# Side-chain substitutions in a minibinder against 5-hydroxyisourate hydrolase

The target was 5-hydroxyisourate hydrolase from Clupeocephala.

Target sequence: MAELQAKHGITAMAGSASPLTTHVLNTATGVPGANMTLSLHRQDPLTSAWSLITTGITNADGRCPGLITTQMFTSGVYRLHFDTAQYWQSMEETCFYPYVEIVFTINDPGKKHHVPLLLSRFSYSTYRGS

Starting binder: QNKIDKLFKKFRKLFKKLQKLLKENDADTIVITVFPDAIENFDISTLIEIIQSQIIVFKILIKFTDGEEIKKVIKELIKILKKMLKLLKKIS

Folding the sequences together gives this model.
Amino acid sequence: MAELQAKHGITAMAGSASPLTTHVLNTATGVPGANMTLSLHRQDPLTSAWSLITTGITNADGRCPGLITTQMFTSGVYRLHFDTAQYWQSMEETCFYPYVEIVFTINDPGKKHHVPLLLSRFSYSTYRGS
Amino acid sequence: QNKIDKLFKKFRKLFKKLQKLLKENDADTIVITVFPDAIENFDISTLIEIIQSQIIVFKILIKFTDGEEIKKVIKELIKILKKMLKLLKKIS
């Protein structure tokens, strides 16, 4: 199952413009959350099934360029999944949240959307920017 | 300590005001914070970490928030958190 899901996803590409962006910040230390695995899914409005759009890893700035192309970015329900356990384990620490999912609705895909993760071991925050 | 409880109650009241202001201004910015409802279940060192992290979050939100009233409320939230932090550090 994991191999089939990886074959249907698109790895995020550096340098690609994206109407949807994210940013991981480690708020325990104030530095970017680098090297965190994430994925983007879109929900089928008829079946409610989640289809993989992109997998990626945050870069040194805590960002993941190229999450989705303008052509693929349509109105609908999306989900960002952050592998927070993998991130904290790499620093030999634990997190209360084994993963974090942010589910959001896009009504106007012609606008830029920014959906960041501000993360500590016991709390997280998000906001919607443009 | 009774001062810390008062500050936490003031913080929660003001945070509800922030959420209301964001809704009323039809802002493109929505803030979701997962923060404990009760602080009694955490040791002092953990509380210090949570409060320090929350201060960083609010400093970031000021940068991306429009409106002077909303920024003023966020600044007040930071002041309350800093007071709590100072008190907790004295007893740690």

Every structure and effect reported here was computed by a predictive model, not measured.

## 1. Positions 53 and 61

The first candidate changed binder S to Q at position 53 and L to Y at position 61. Predicted binding deteriorated, and the starting design remained the baseline. In the binder's second helix, S53 had hydrogen-bonded to target T27, and L61 had packed against target Y127. The candidate could not be placed reliably, so crowding by the larger side chains was only a possible explanation.

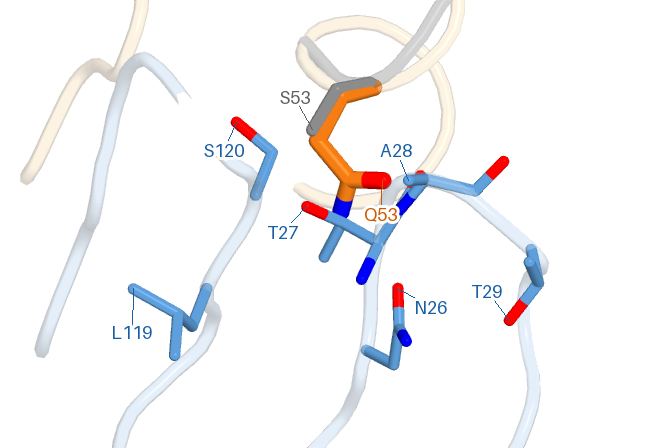
S to Q at position 53, overlaid on the earlier pose, with the old side chain gray, the new one orange and target residues, including T27 and S120, blue. Only one of the repeated predictions is pictured each time, with dashes for its possible hydrogen bonds; the text goes by what most predictions agree on, which may be fewer bonds.

## 2. Positions 34 and 64

With V to H at position 34 and F to R at position 64, the binder was expected to gain affinity, and this became the baseline. On the binder's strand, H34 kept valine's backbone pairing and packing with target Y124 but lost its contacts with Y97 and S123. In the second helix, R64 lay against target Y127 as phenylalanine had, and added a hydrogen bond. Either substitution could have supplied the gain.

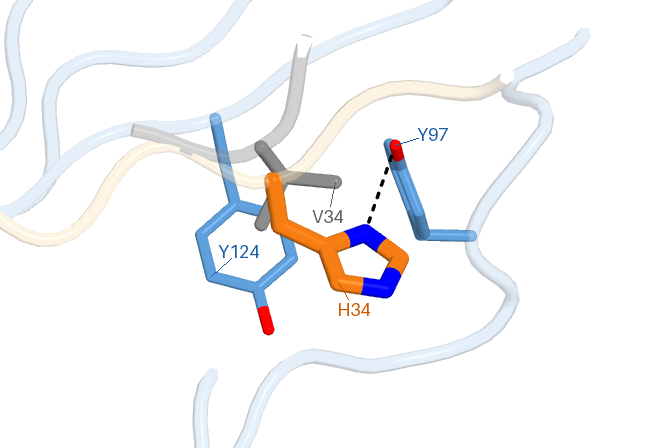
V to H at position 34, with target Y97 and Y124.

## 3. Positions 42 and 61

When F to V at position 42 and L to E at position 61 were applied, predicted binding fell sharply, and both were discarded. Binder F42, in a loop, had rested on target F122, and L61 on target Y127. No dependable pose emerged, but shrinking one nonpolar side chain and charging the other plausibly spoiled these contacts.

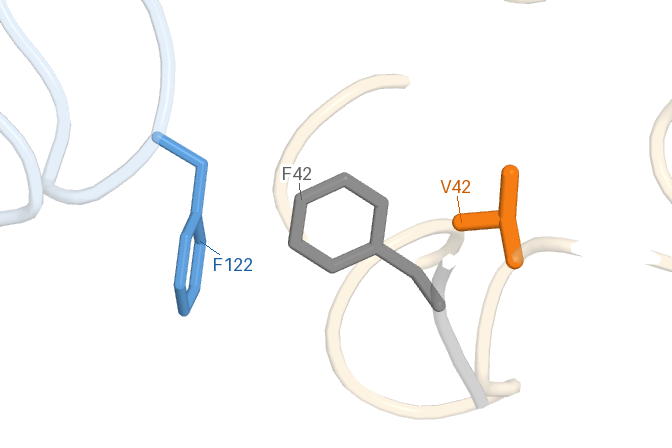
F to V at position 42, with target F122.

## 4. Positions 35 and 64

Changing F to M at position 35 and R to L at position 64 was thought to leave the binder about as able to bind, so the baseline stood. Loop residue 35, previously without a steady contact, gained a backbone hydrogen bond to target Y97 and packing on S123. Binder L64 still lay against target Y127 without hydrogen bonding, while L61 lost contact with it. These changes may have cancelled out or simply mattered little.

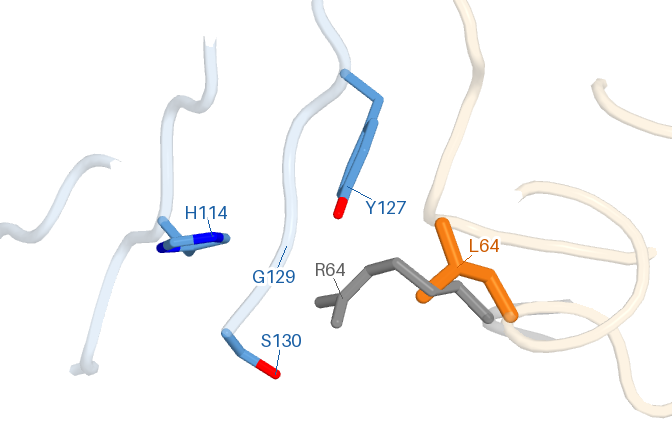
R to L at position 64, with target H114, Y127, G129 and S130.

## 5. Positions 30 and 46

Substituting I to S at position 30 and T to A at position 46 had a roughly neutral influence on modelled binding, and the baseline was kept. Strand residue 30 paired with target R128 through its backbone, which serine did equally well. In the second helix, A46 still packed on target F122. Binder E49 gained contacts with target R121, while L61 lost Y127.

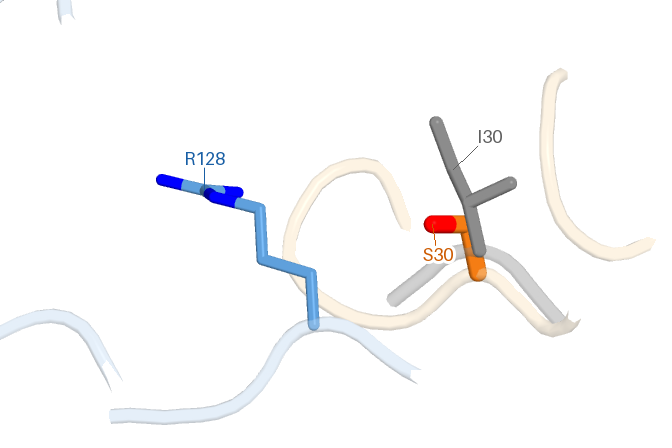
I to S at position 30, with target R128.

## 6. Positions 30 and 32

For the candidate with I to S at position 30 and I to E at position 32, predicted binding improved greatly, making it the new baseline. Both strand residues kept their backbone hydrogen bonds, to target R128 and T126 respectively, although E32 did not show isoleucine's packing on T126 in this model. The contacts therefore did not explain the gain. Since S30 had appeared in a neutral candidate, glutamate was the likelier contributor, perhaps because a polar side chain suited a partly exposed site.

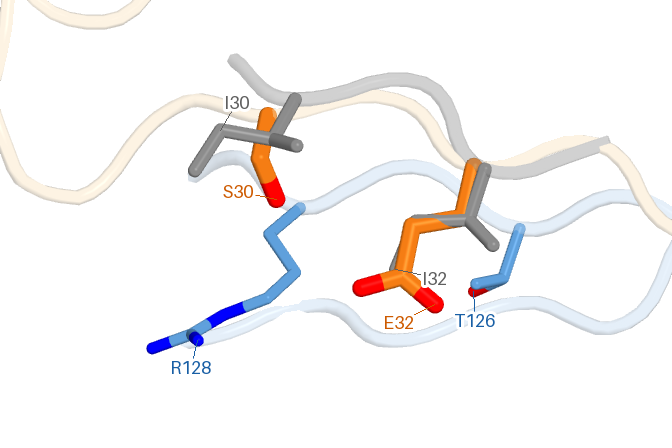
I to E at position 32 and I to S at position 30, with target T126 and R128.

## 7. Positions 42 and 54

The candidate with F to Y at position 42 and Q to D at position 54 was expected to lose much affinity and was dropped. Binder F42 had packed on target F96 and F122, whereas Y42 held no steady contact, suggesting that a hydroxyl fitted poorly in this aromatic patch. Helix residue 54 only grazed the target before and after. A new salt bridge from binder D28 to target R128 evidently did not compensate.

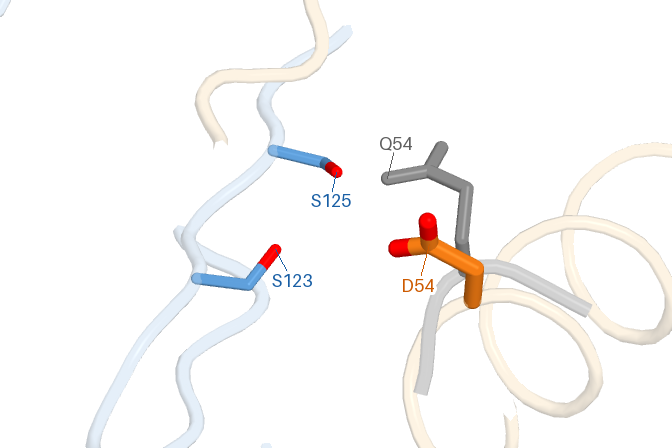
Q to D at position 54, with target S123 and S125.

## 8. Positions 30 and 32

When S to Q at position 30 and E to L at position 32 were applied, computed binding went down steeply, and the baseline stayed. Binder Q30 lost the backbone pairing with target R128 and merely brushed the target strand. L32 kept its backbone bond to target T126. Either the loosened pairing or the return of a hydrophobic residue at 32 could have been responsible.

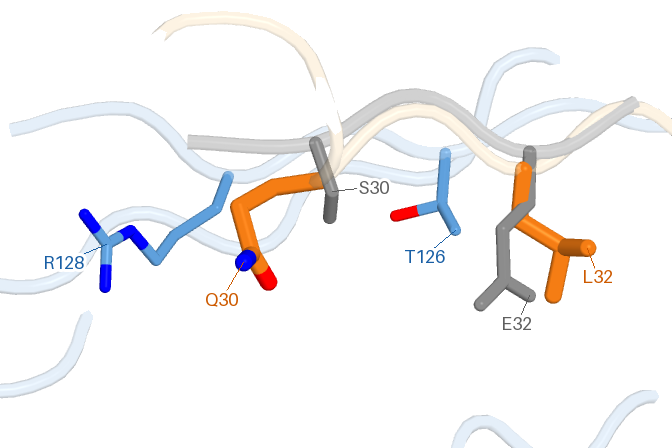
E to L at position 32 and S to Q at position 30, with target T126 and R128.

## 9. Positions 29 and 50

Changing T to V at position 29 and I to V at position 50 was thought to leave the binder better able to bind, and both were carried forward. Loop residue 29 still only skimmed target R128, now also G129. In the second helix, V50 packed on target F122 as isoleucine had. The smaller side chain may have fitted more comfortably, but the contacts gave no clear reason.

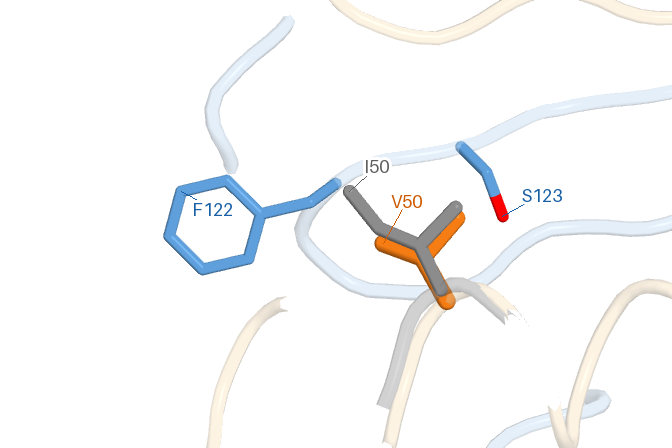
I to V at position 50, with target F122 and S123.

## 10. Positions 31 and 33

Substituting V to L at position 31 and T to V at position 33, both in the binder's strand, disfavored predicted binding, so neither was kept. V31 had packed on target Y127, which L31 hardly reached, and binder I60 also lost that contact. Valine at 33 resembled threonine in shape but lacked the hydroxyl that had bonded to target S125.

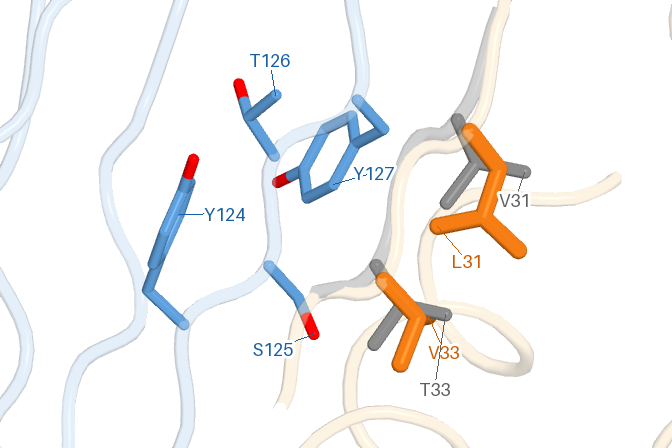
V to L at position 31 and T to V at position 33, with target Y124, S125, T126 and Y127.

## 11. Positions 31 and 64

With V to L at position 31 and R to L at position 64, modelled binding deteriorated, and the baseline held. Binder L31 again made only glancing contact with target Y127, while L64 kept the packing but lost the hydrogen bond. Because L64 had been tolerated in candidate 4, suspicion fell on position 31, where a β-branched valine probably suited the strand better.

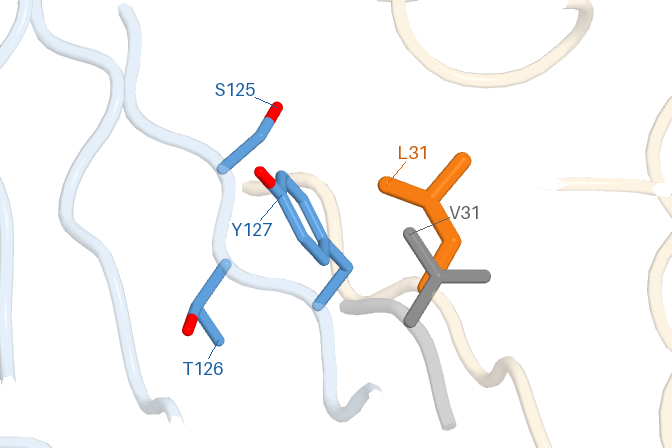
V to L at position 31, with target S125, T126 and Y127.

## 12. Positions 3 and 62

The candidate with K to L at position 3 and I to Y at position 62 was expected to keep about the affinity of the baseline, which it did not replace. These positions, in the binder's first and second helices, had no steady target contact before or after.

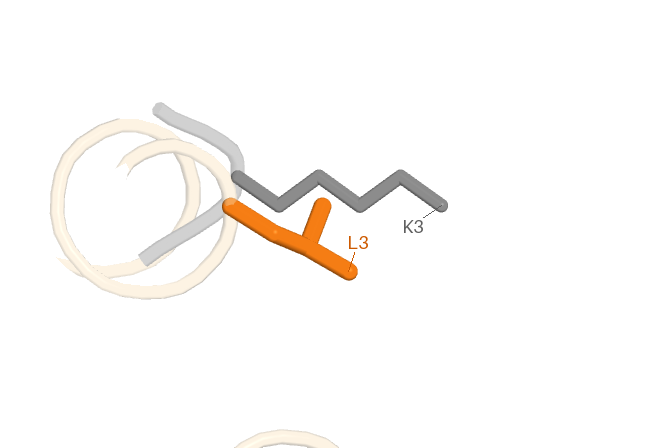
K to L at position 3, with no target residue near enough to draw.

## 13. Positions 35 and 63

When F to M at position 35 and K to G at position 63 were applied, predicted binding stayed about flat, and the baseline was retained. Binder residue 35 traded packing on target S123 for a backbone hydrogen bond to Y97, apparently an even exchange. Helix residue 63 had no lasting target contact in either form.

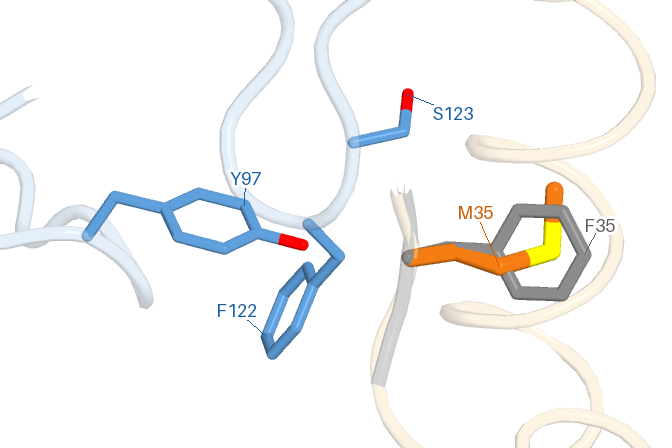
F to M at position 35, with target Y97, F122 and S123.

## 14. Positions 28 and 53

Changing D to G at position 28 and S to N at position 53 was thought to leave the binder far less able to bind, and both were rejected. Loop residue 28 exchanged a salt bridge with target K111 for a backbone bond to S130. Binder N53 packed on target T27 and S120 but lost serine's hydrogen bonds to T27 and S123. Either loss of polar contacts could have been costly.

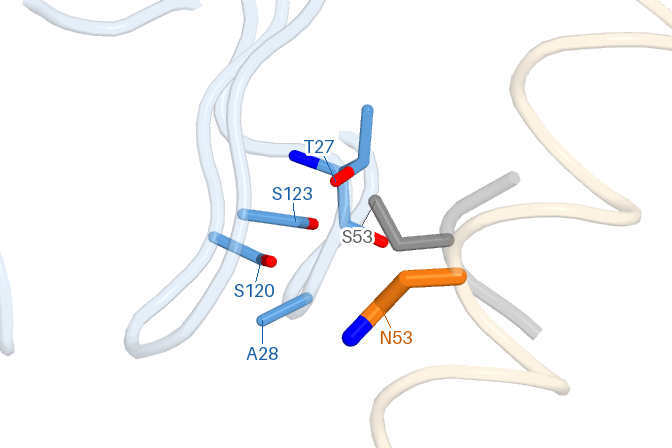
S to N at position 53, with target T27, A28, S120 and S123.

## 15. Positions 35 and 64

Substituting F to Y at position 35 and R to Q at position 64 had little influence on computed binding, leaving the baseline in place. Binder Y35 only brushed target S123, where phenylalanine had packed. Q64 lay against target Y127 without arginine's hydrogen bond, again suggesting that this bond was dispensable.

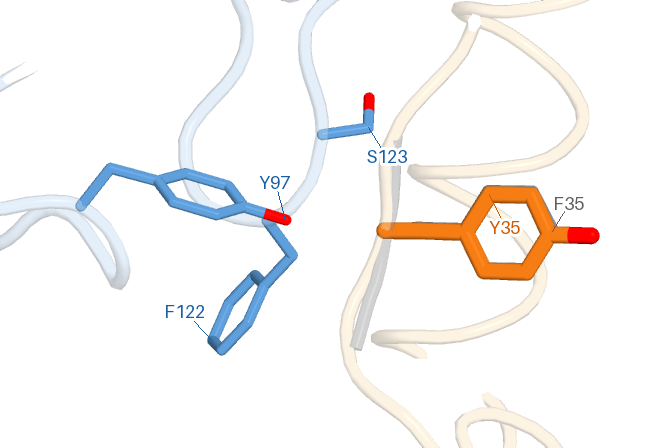
F to Y at position 35, with target Y97, F122 and S123.

## 16. Positions 42 and 53

With F to E at position 42 and S to K at position 53, predicted binding deteriorated severely, and the baseline stood. The model found no trustworthy pose. Charged side chains presumably suited neither the aromatic contact with target F122 nor the site where serine had bonded to target T27 and S123.

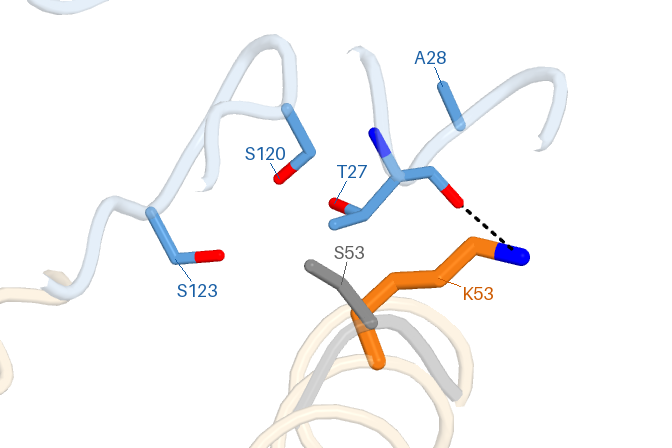
S to K at position 53, with target T27, A28, S120 and S123.

## 17. Positions 32 and 46

The candidate with E to V at position 32 and T to I at position 46 was expected to lose a great deal of affinity and was set aside. Binder V32 kept the backbone bond to target T126 but lost the packing that E32 showed in this baseline. I46 still rested on target F122, which binder P36 now also contacted, while V31 lost target Y127. The result echoed candidate 8, although the bulkier I46 may have contributed.

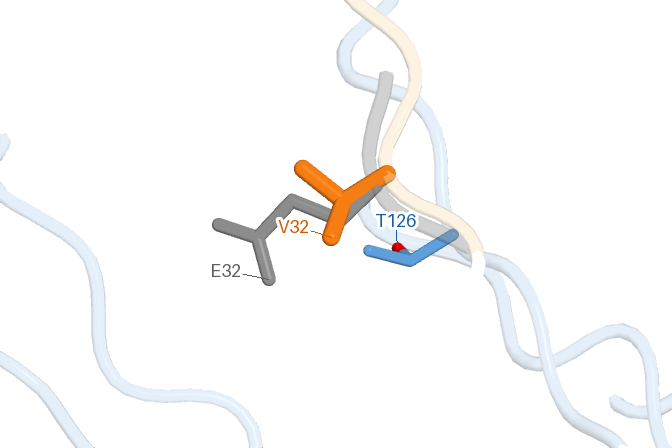
E to V at position 32, with target T126.

## What the predictions favored

The best design was candidate 9, which carried V29, S30, E32, H34, V50 and R64. It had a confidently modelled interface and was predicted to bind far better than the starting binder.

Final binder: QNKIDKLFKKFRKLFKKLQKLLKENDADVSVETHFPDAIENFDISTLIEVIQSQIIVFKILIKRTDGEEIKKVIKELIKILKKMLKLLKKIS

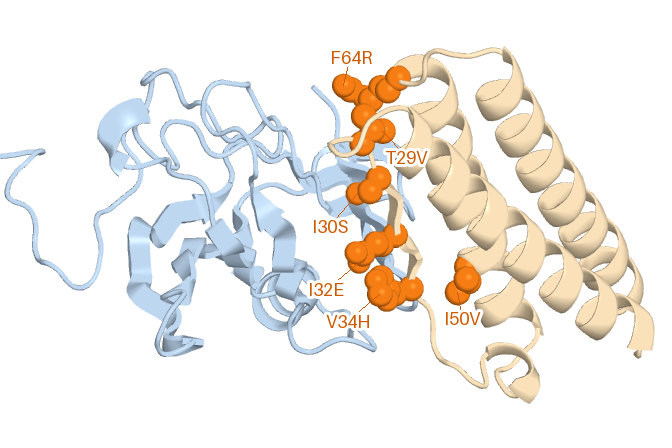
The whole final complex, with the target pale blue, the binder pale orange and the side chains that differ from the start as orange spheres.

Because substitutions came in pairs, preferences at single positions remained inferences. The predictions favored a binder strand paired through its backbone at positions 30, 32 and 34 with target R128, T126 and Y124. Along it they favored a small serine at 30, valine at 31 against target Y127, glutamate at 32 and a hydroxyl at 33 for target S125.

Around target F122, they favored phenylalanine at binder position 42 and modest side chains at 46 and 50. Serine at 53 suited target T27 and S123, and nonpolar V57, I60 and L61 covered target L118 and Y127. Binder D28 and E49 formed salt bridges with target K111 and R121. Positions 35 and 64 appeared tolerant.

The changes to avoid, on these predictions, were replacing F42, enlarging S53, placing leucine at 31 or a hydrophobic residue at 32, and putting tyrosine or glutamate at 61.